User: How does this starting nanobody sit on cytoplasmic dynein light chain 1?

Target: MVDRKAVIKNADMSDDMQQDAIDCATQALEKYNIEKDIAAYIKKEFDKKYNPTWHCIVGRNFGSYVTHETKHFIYFYLGQVAILLFKSG

Nanobody: QVQLVESGGGLVQPGRSLRLSCAASGYISKYKSFAWYRQAPGKQRELVASITSRGTTKYADSVKGRFTISRDNGKNTVYLQMNSLKPEDTAVYYCNVRYFDYWGQGTQVTVSS

Expert: All structures and outcomes here are computed, with no binder made or measured. Numbering is sequential along each chain, not by an antibody scheme.

In CDR3, Tyr99 and Phe100 cover a largely hydrophobic target patch including Ala6, Ile8, Ile22 and Leu78. CDR1 lies along the target helix carrying Asp16, Gln19 and Asp23. In CDR2, Arg54 and Lys58 form salt bridges with target Asp20 and Glu30, while framework residues Tyr37 and Leu47 meet the target's N-terminus.

User: What does the first trial, Ser50Asp in CDR2, do?

Expert: It comes out ahead in the prediction and becomes the running best. Serine only grazes target Met1, whereas aspartate rests against it. Elsewhere, binder Arg98 gains a salt bridge to target Asp3, and both Arg98 and Phe100 engage target Gln19. Losses include Arg54's salt bridge and Tyr99's backbone hydrogen bond to target Ala6. The benefit may lie in this wider rearrangement.

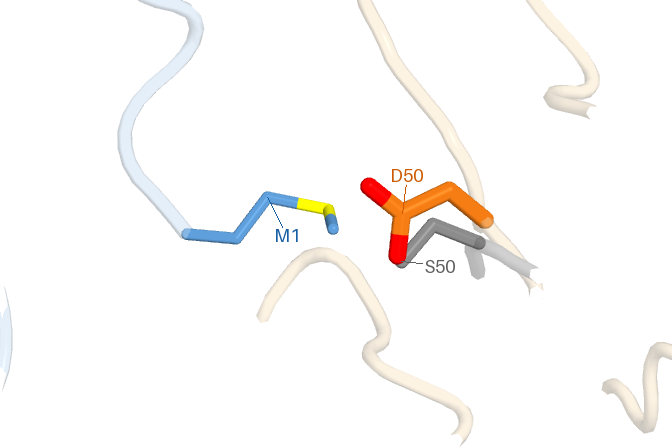
Ser50Asp beside target Met1, with the old side chain gray, the new one orange and the target blue. Only one of the repeated predictions is pictured each time, with dashes for its possible hydrogen bonds; some don't hold up in repeat predictions, and the text doesn't count them.

User: What about Lys32Phe in CDR1?

Expert: Computed binding goes down sharply. Lysine forms a salt bridge with target Asp16, and the variant has no reliable placement. A hydrophobic ring probably suits this acidic, polar surface poorly.

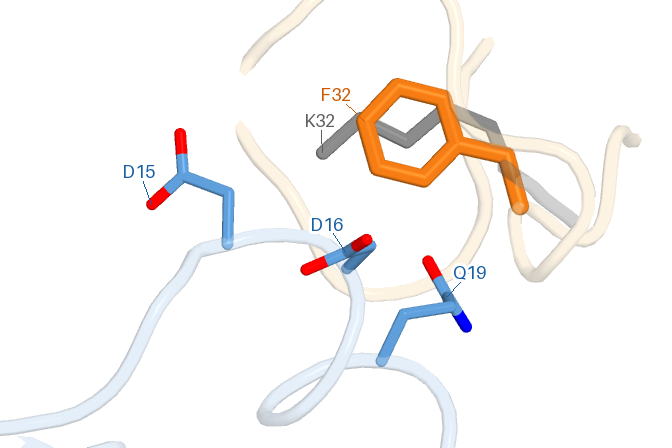
Lys32Phe with target Asp15, Asp16 and Gln19.

User: And Ser33Asp, next door?

Expert: It is predicted to be very damaging, leaving the pose uncertain. Serine lies against target Gln19 and hydrogen-bonds to Asp23, which would plausibly repel an incoming carboxylate.

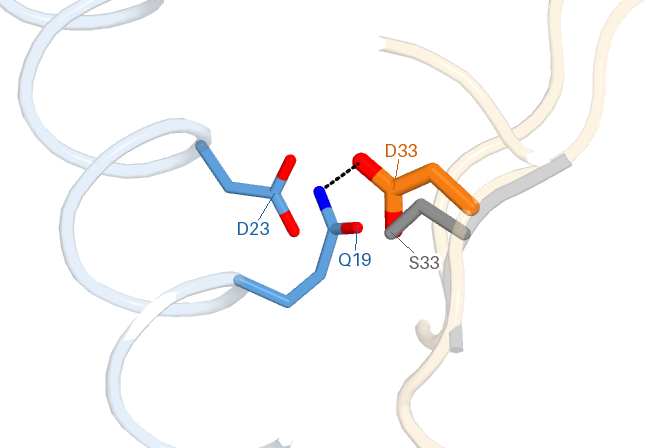
Ser33Asp with target Gln19 and Asp23.

User: How does Lys32Arg/Ser33Tyr/Asp50Ser fare?

Expert: It falls far behind in the prediction. Arg32 bridges to target Asp20 in place of Asp16, and Tyr33 hydrogen-bonds to target Asp20 and Asp23. But the pose shifts: position 50 leaves target Met1, Lys58 loses target Glu30, and Tyr99 loses target Ala6. The new bonds may not repay those losses, though no single replacement can be blamed.

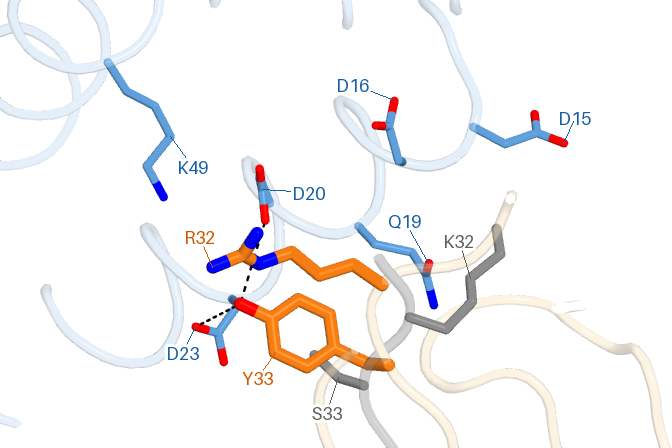
Lys32Arg/Ser33Tyr with target Asp16, Gln19, Asp20 and Asp23.

User: What happens with Phe100Leu in CDR3?

Expert: Computed binding drops steeply. Phenylalanine nestles against target Ile8, Gln19 and Ile22, while leucine merely brushes Ile8 and Gln19. The smaller side chain seems to underfill the site, and a new hydrogen bond from binder Ser53 to target Asp23 does not compensate.

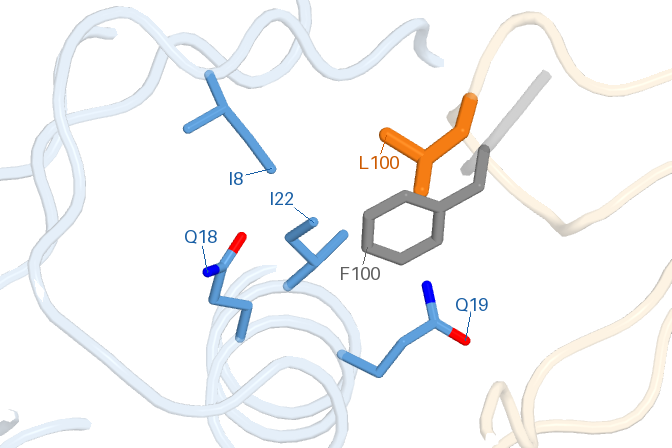
Phe100Leu with target Ile8, Gln18, Gln19 and Ile22.

User: And Lys32Arg by itself?

Expert: This replacement is predicted to be advantageous and joins Asp50 in the running best. It trades the salt bridge with target Asp16 for packing and a hydrogen bond with Gln19. Arginine keeps the positive charge, and its longer reach and flat guanidinium group may fit this helix better. That suggests the earlier triple suffers from its other replacements or from their combination.

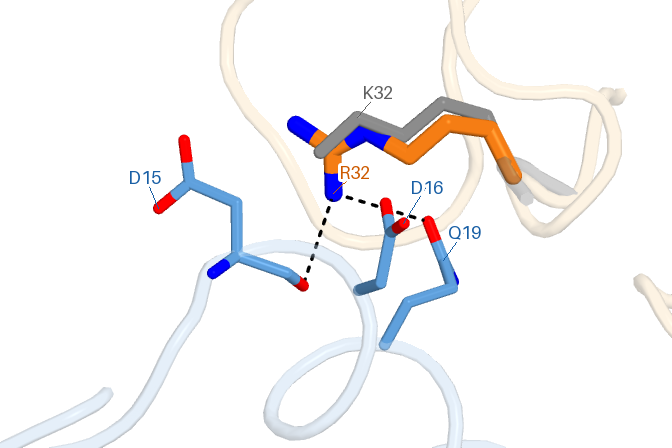
Lys32Arg with target Asp15, Asp16 and Gln19.

User: What does Tyr59Trp in CDR2 do?

Expert: It is predicted to be tolerated, with essentially no change, so the running best keeps tyrosine. Either ring only skims target Met1, leaving the extra bulk little to act on.

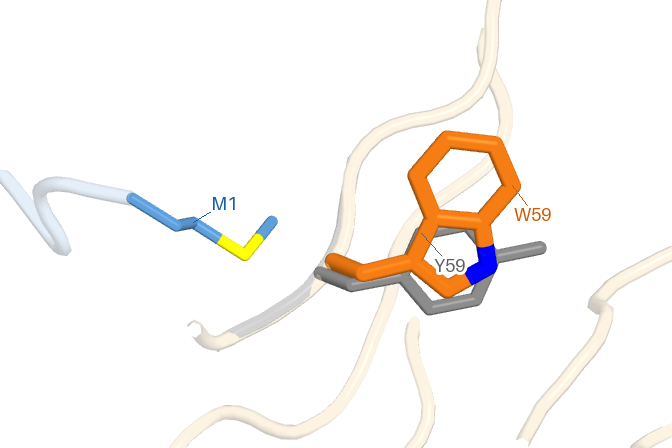
Tyr59Trp with target Met1.

User: How about its neighbour, with Lys58His?

Expert: That comes out behind in the prediction. Histidine leans on target Met1 but gives up the salt bridge to Glu30. Being shorter and mostly neutral, it is probably a poorer partner for that glutamate.

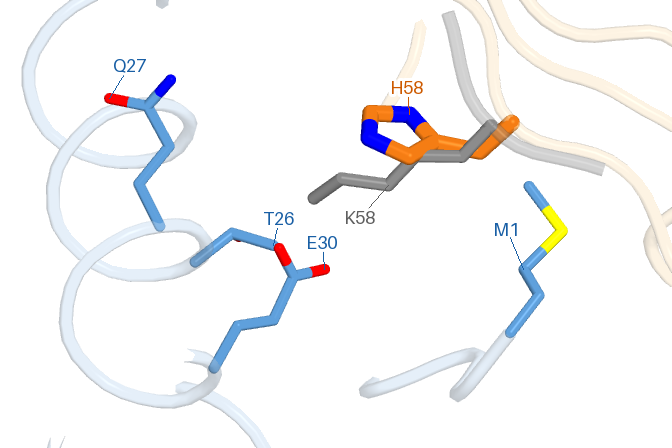
Lys58His with target Met1, Thr26, Gln27 and Glu30.

User: And Ser53Asp, also in CDR2?

Expert: Computed binding goes down by a wide margin. Serine has no stable target contact, while aspartate pairs with target Lys49 but also approaches the negatively charged Asp20. In CDR1, Ser29 and Tyr31 lose target Asp16, and Arg32 loses its hydrogen bond to target Gln19. Repulsion and a loosened CDR1 may together outweigh the new salt bridge.

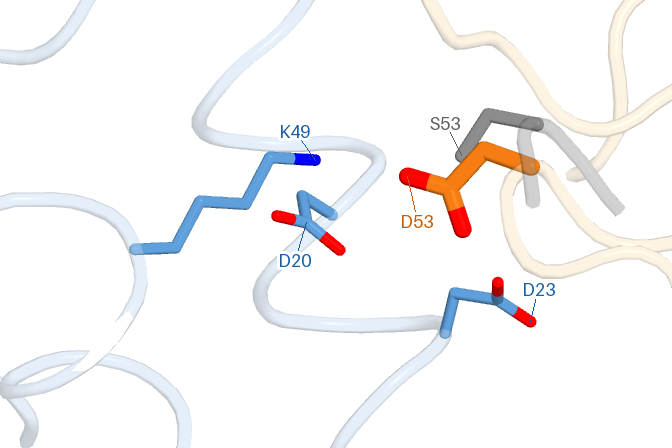
Ser53Asp with target Asp20, Asp23 and Lys49.

User: What comes of Arg32Tyr/Ser53Asn/Arg54Lys?

Expert: The prediction puts it far behind. Tyr32 hydrogen-bonds to target Asp15, and Asn53 and Lys54 both engage target Asp20, with position 54 still near the like-charged target Lys49. Gone are Arg32's hold on target Gln19, Ser29's bond to target Asp16 and Phe100's contact with target Gln18. Those may matter more than the additions, but this trial cannot separate the replacements.

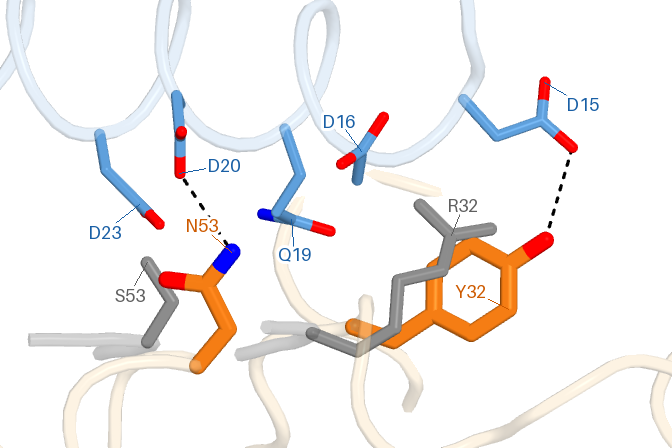
Arg32Tyr/Ser53Asn with target Asp15, Asp16, Gln19 and Asp20.

User: How does Phe100Leu do now that Arg32 is present?

Expert: Again it is predicted to be severely damaging. Phenylalanine here touches target Ile8, Gln18, Gln19 and Ile22, and the leucine variant cannot be placed with confidence. Arg32 apparently does not make the ring dispensable.

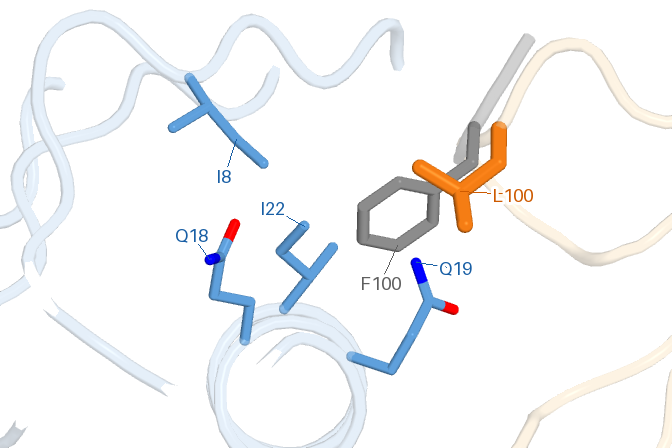
Phe100Leu amid target Ile8, Gln18, Gln19 and Ile22.

User: And Phe100Val?

Expert: Computed binding falls a long way, and no dependable pose emerges. Valine is hydrophobic but shorter still, so it probably cannot span from target Ile8 on the strand to the helix.

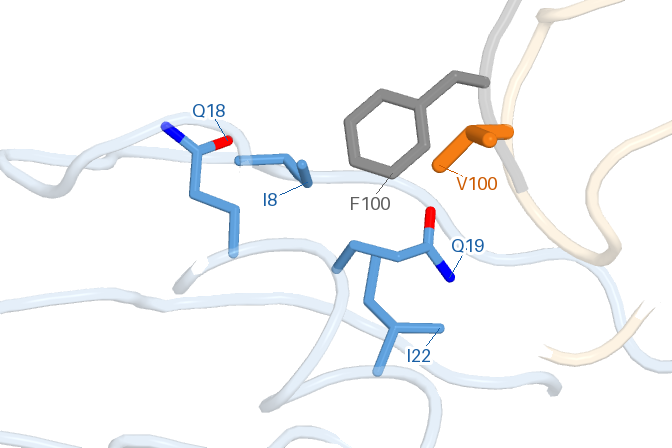
Phe100Val with target Ile8, Gln18, Gln19 and Ile22.

User: What about Phe100Tyr?

Expert: It also lands far behind in the prediction, with its placement unresolved. The ring is retained, so aromaticity alone is not enough. The hydroxyl may crowd the site or be costly to bury, though there are no contacts to confirm either.

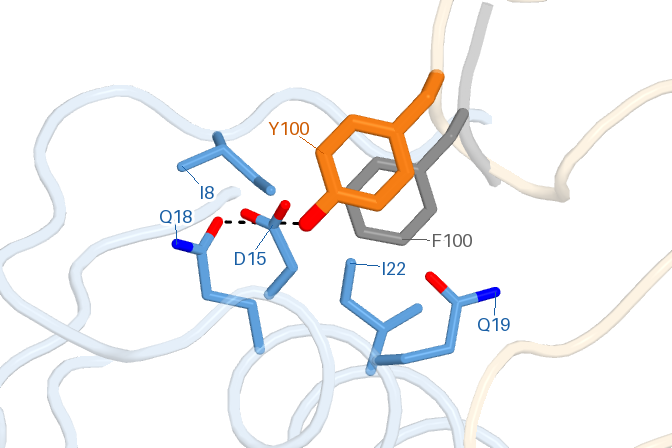
Phe100Tyr with target Ile8, Asp15, Gln18, Gln19 and Ile22.

User: What does Lys58Tyr/Arg98Leu/Phe100Asn give?

Expert: A large drop in computed binding, without a trustworthy pose. It removes the charges that pair with target Glu30 and Asp3, along with the ring lying on target Ile8 and Ile22. Any of these losses could contribute.

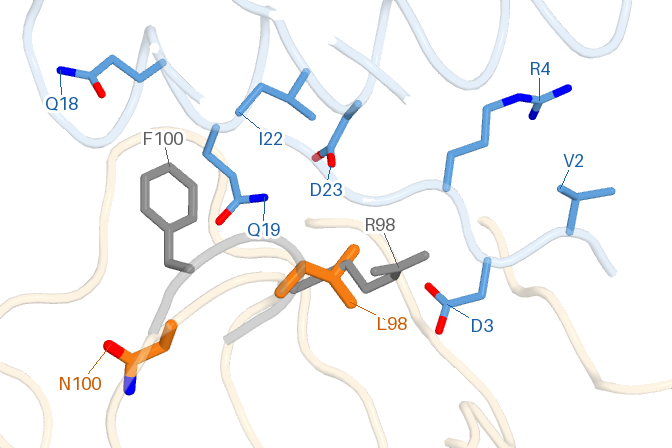
Arg98Leu/Phe100Asn laid onto the earlier design's pose, with target Asp3, Gln18, Gln19 and Ile22.

User: And Tyr99Ile in CDR3?

Expert: It is predicted to be highly damaging, and the model settles on no convincing arrangement. Tyrosine lies against target Ala6, Ile22 and Leu78 and hydrogen-bonds to Thr26. Short, branched isoleucine probably cannot cover the same surface.

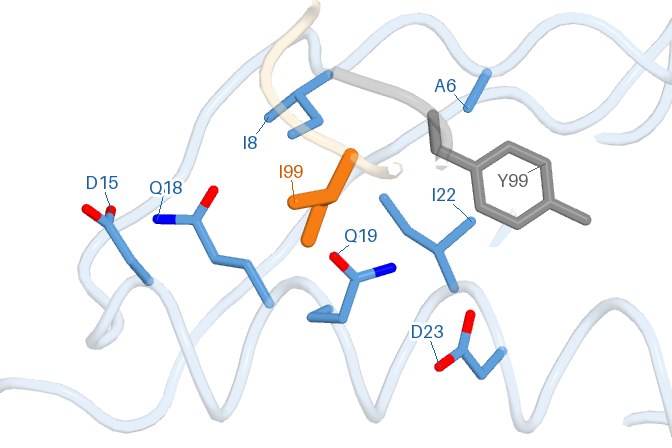
Tyr99Ile laid onto the earlier design's pose, with target Ala6, Ile8, Ile22 and Asp23.

User: How does Thr56Ile/Tyr59Val/Tyr99Phe fare?

Expert: Computed binding goes up, and all three replacements enter the running best. Phe99 keeps the contacts with target Ala6, Ile22 and Leu78, and rests against Thr26 instead of hydrogen-bonding to it. In CDR2, Ile56 grazes target Gln27 where threonine has no lasting contact, and Val59, like tyrosine, hardly reaches target Met1. The hydroxyl at 99 thus seems dispensable, but the gain cannot be assigned to one replacement.

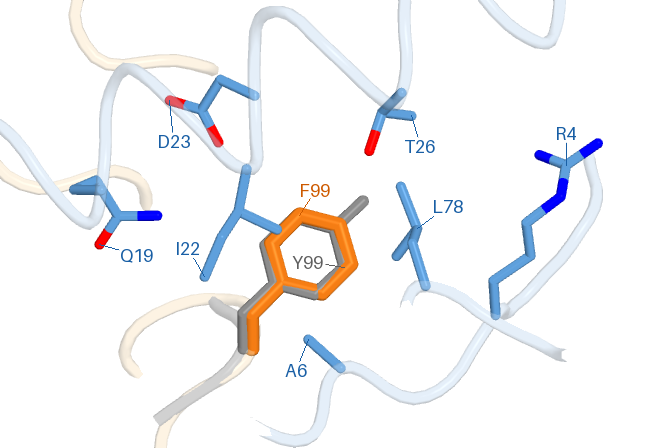
Tyr99Phe with target Ala6, Ile22, Thr26 and Leu78.

User: Which design is best overall?

Expert: The one carrying Lys32Arg/Ser50Asp/Thr56Ile/Tyr59Val/Tyr99Phe. It comes out far ahead of the start in the prediction, with a confidently modelled interface.

Final design: QVQLVESGGGLVQPGRSLRLSCAASGYISKYRSFAWYRQAPGKQRELVADITSRGITKVADSVKGRFTISRDNGKNTVYLQMNSLKPEDTAVYYCNVRFFDYWGQGTQVTVSS

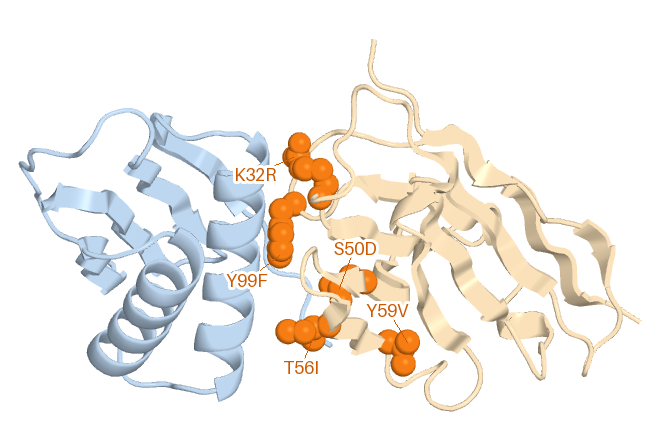
The whole final complex, with the target pale blue, the binder pale orange and side chains that differ from the start as orange spheres.

User: So what does this target want from a binder?

Expert: The predictions favor aromatic rings at binder positions 99 and 100, covering target Ala6, Ile8, Ile22 and Leu78. Position 99 accepts tyrosine or phenylalanine, while 100 strongly prefers phenylalanine to leucine, valine or tyrosine.

Around that core, they favor partners for a polar, acidic surface: arginine at 32 for target Gln19, a small serine at 33 for target Asp23, and lysine at 58 for target Glu30. At the target's N-terminus, they prefer aspartate to serine at binder position 50. Binder Tyr37 and Arg98 hold target Asp3, though neither is varied alone, and position 59 appears permissive.

They disfavor aspartate at 33 or 53 near the acidic helix, phenylalanine at 32, and smaller aliphatic side chains in place of the CDR3 rings. They also argue against adding polar contacts at the cost of the established hold on the helix and the hydrophobic patch.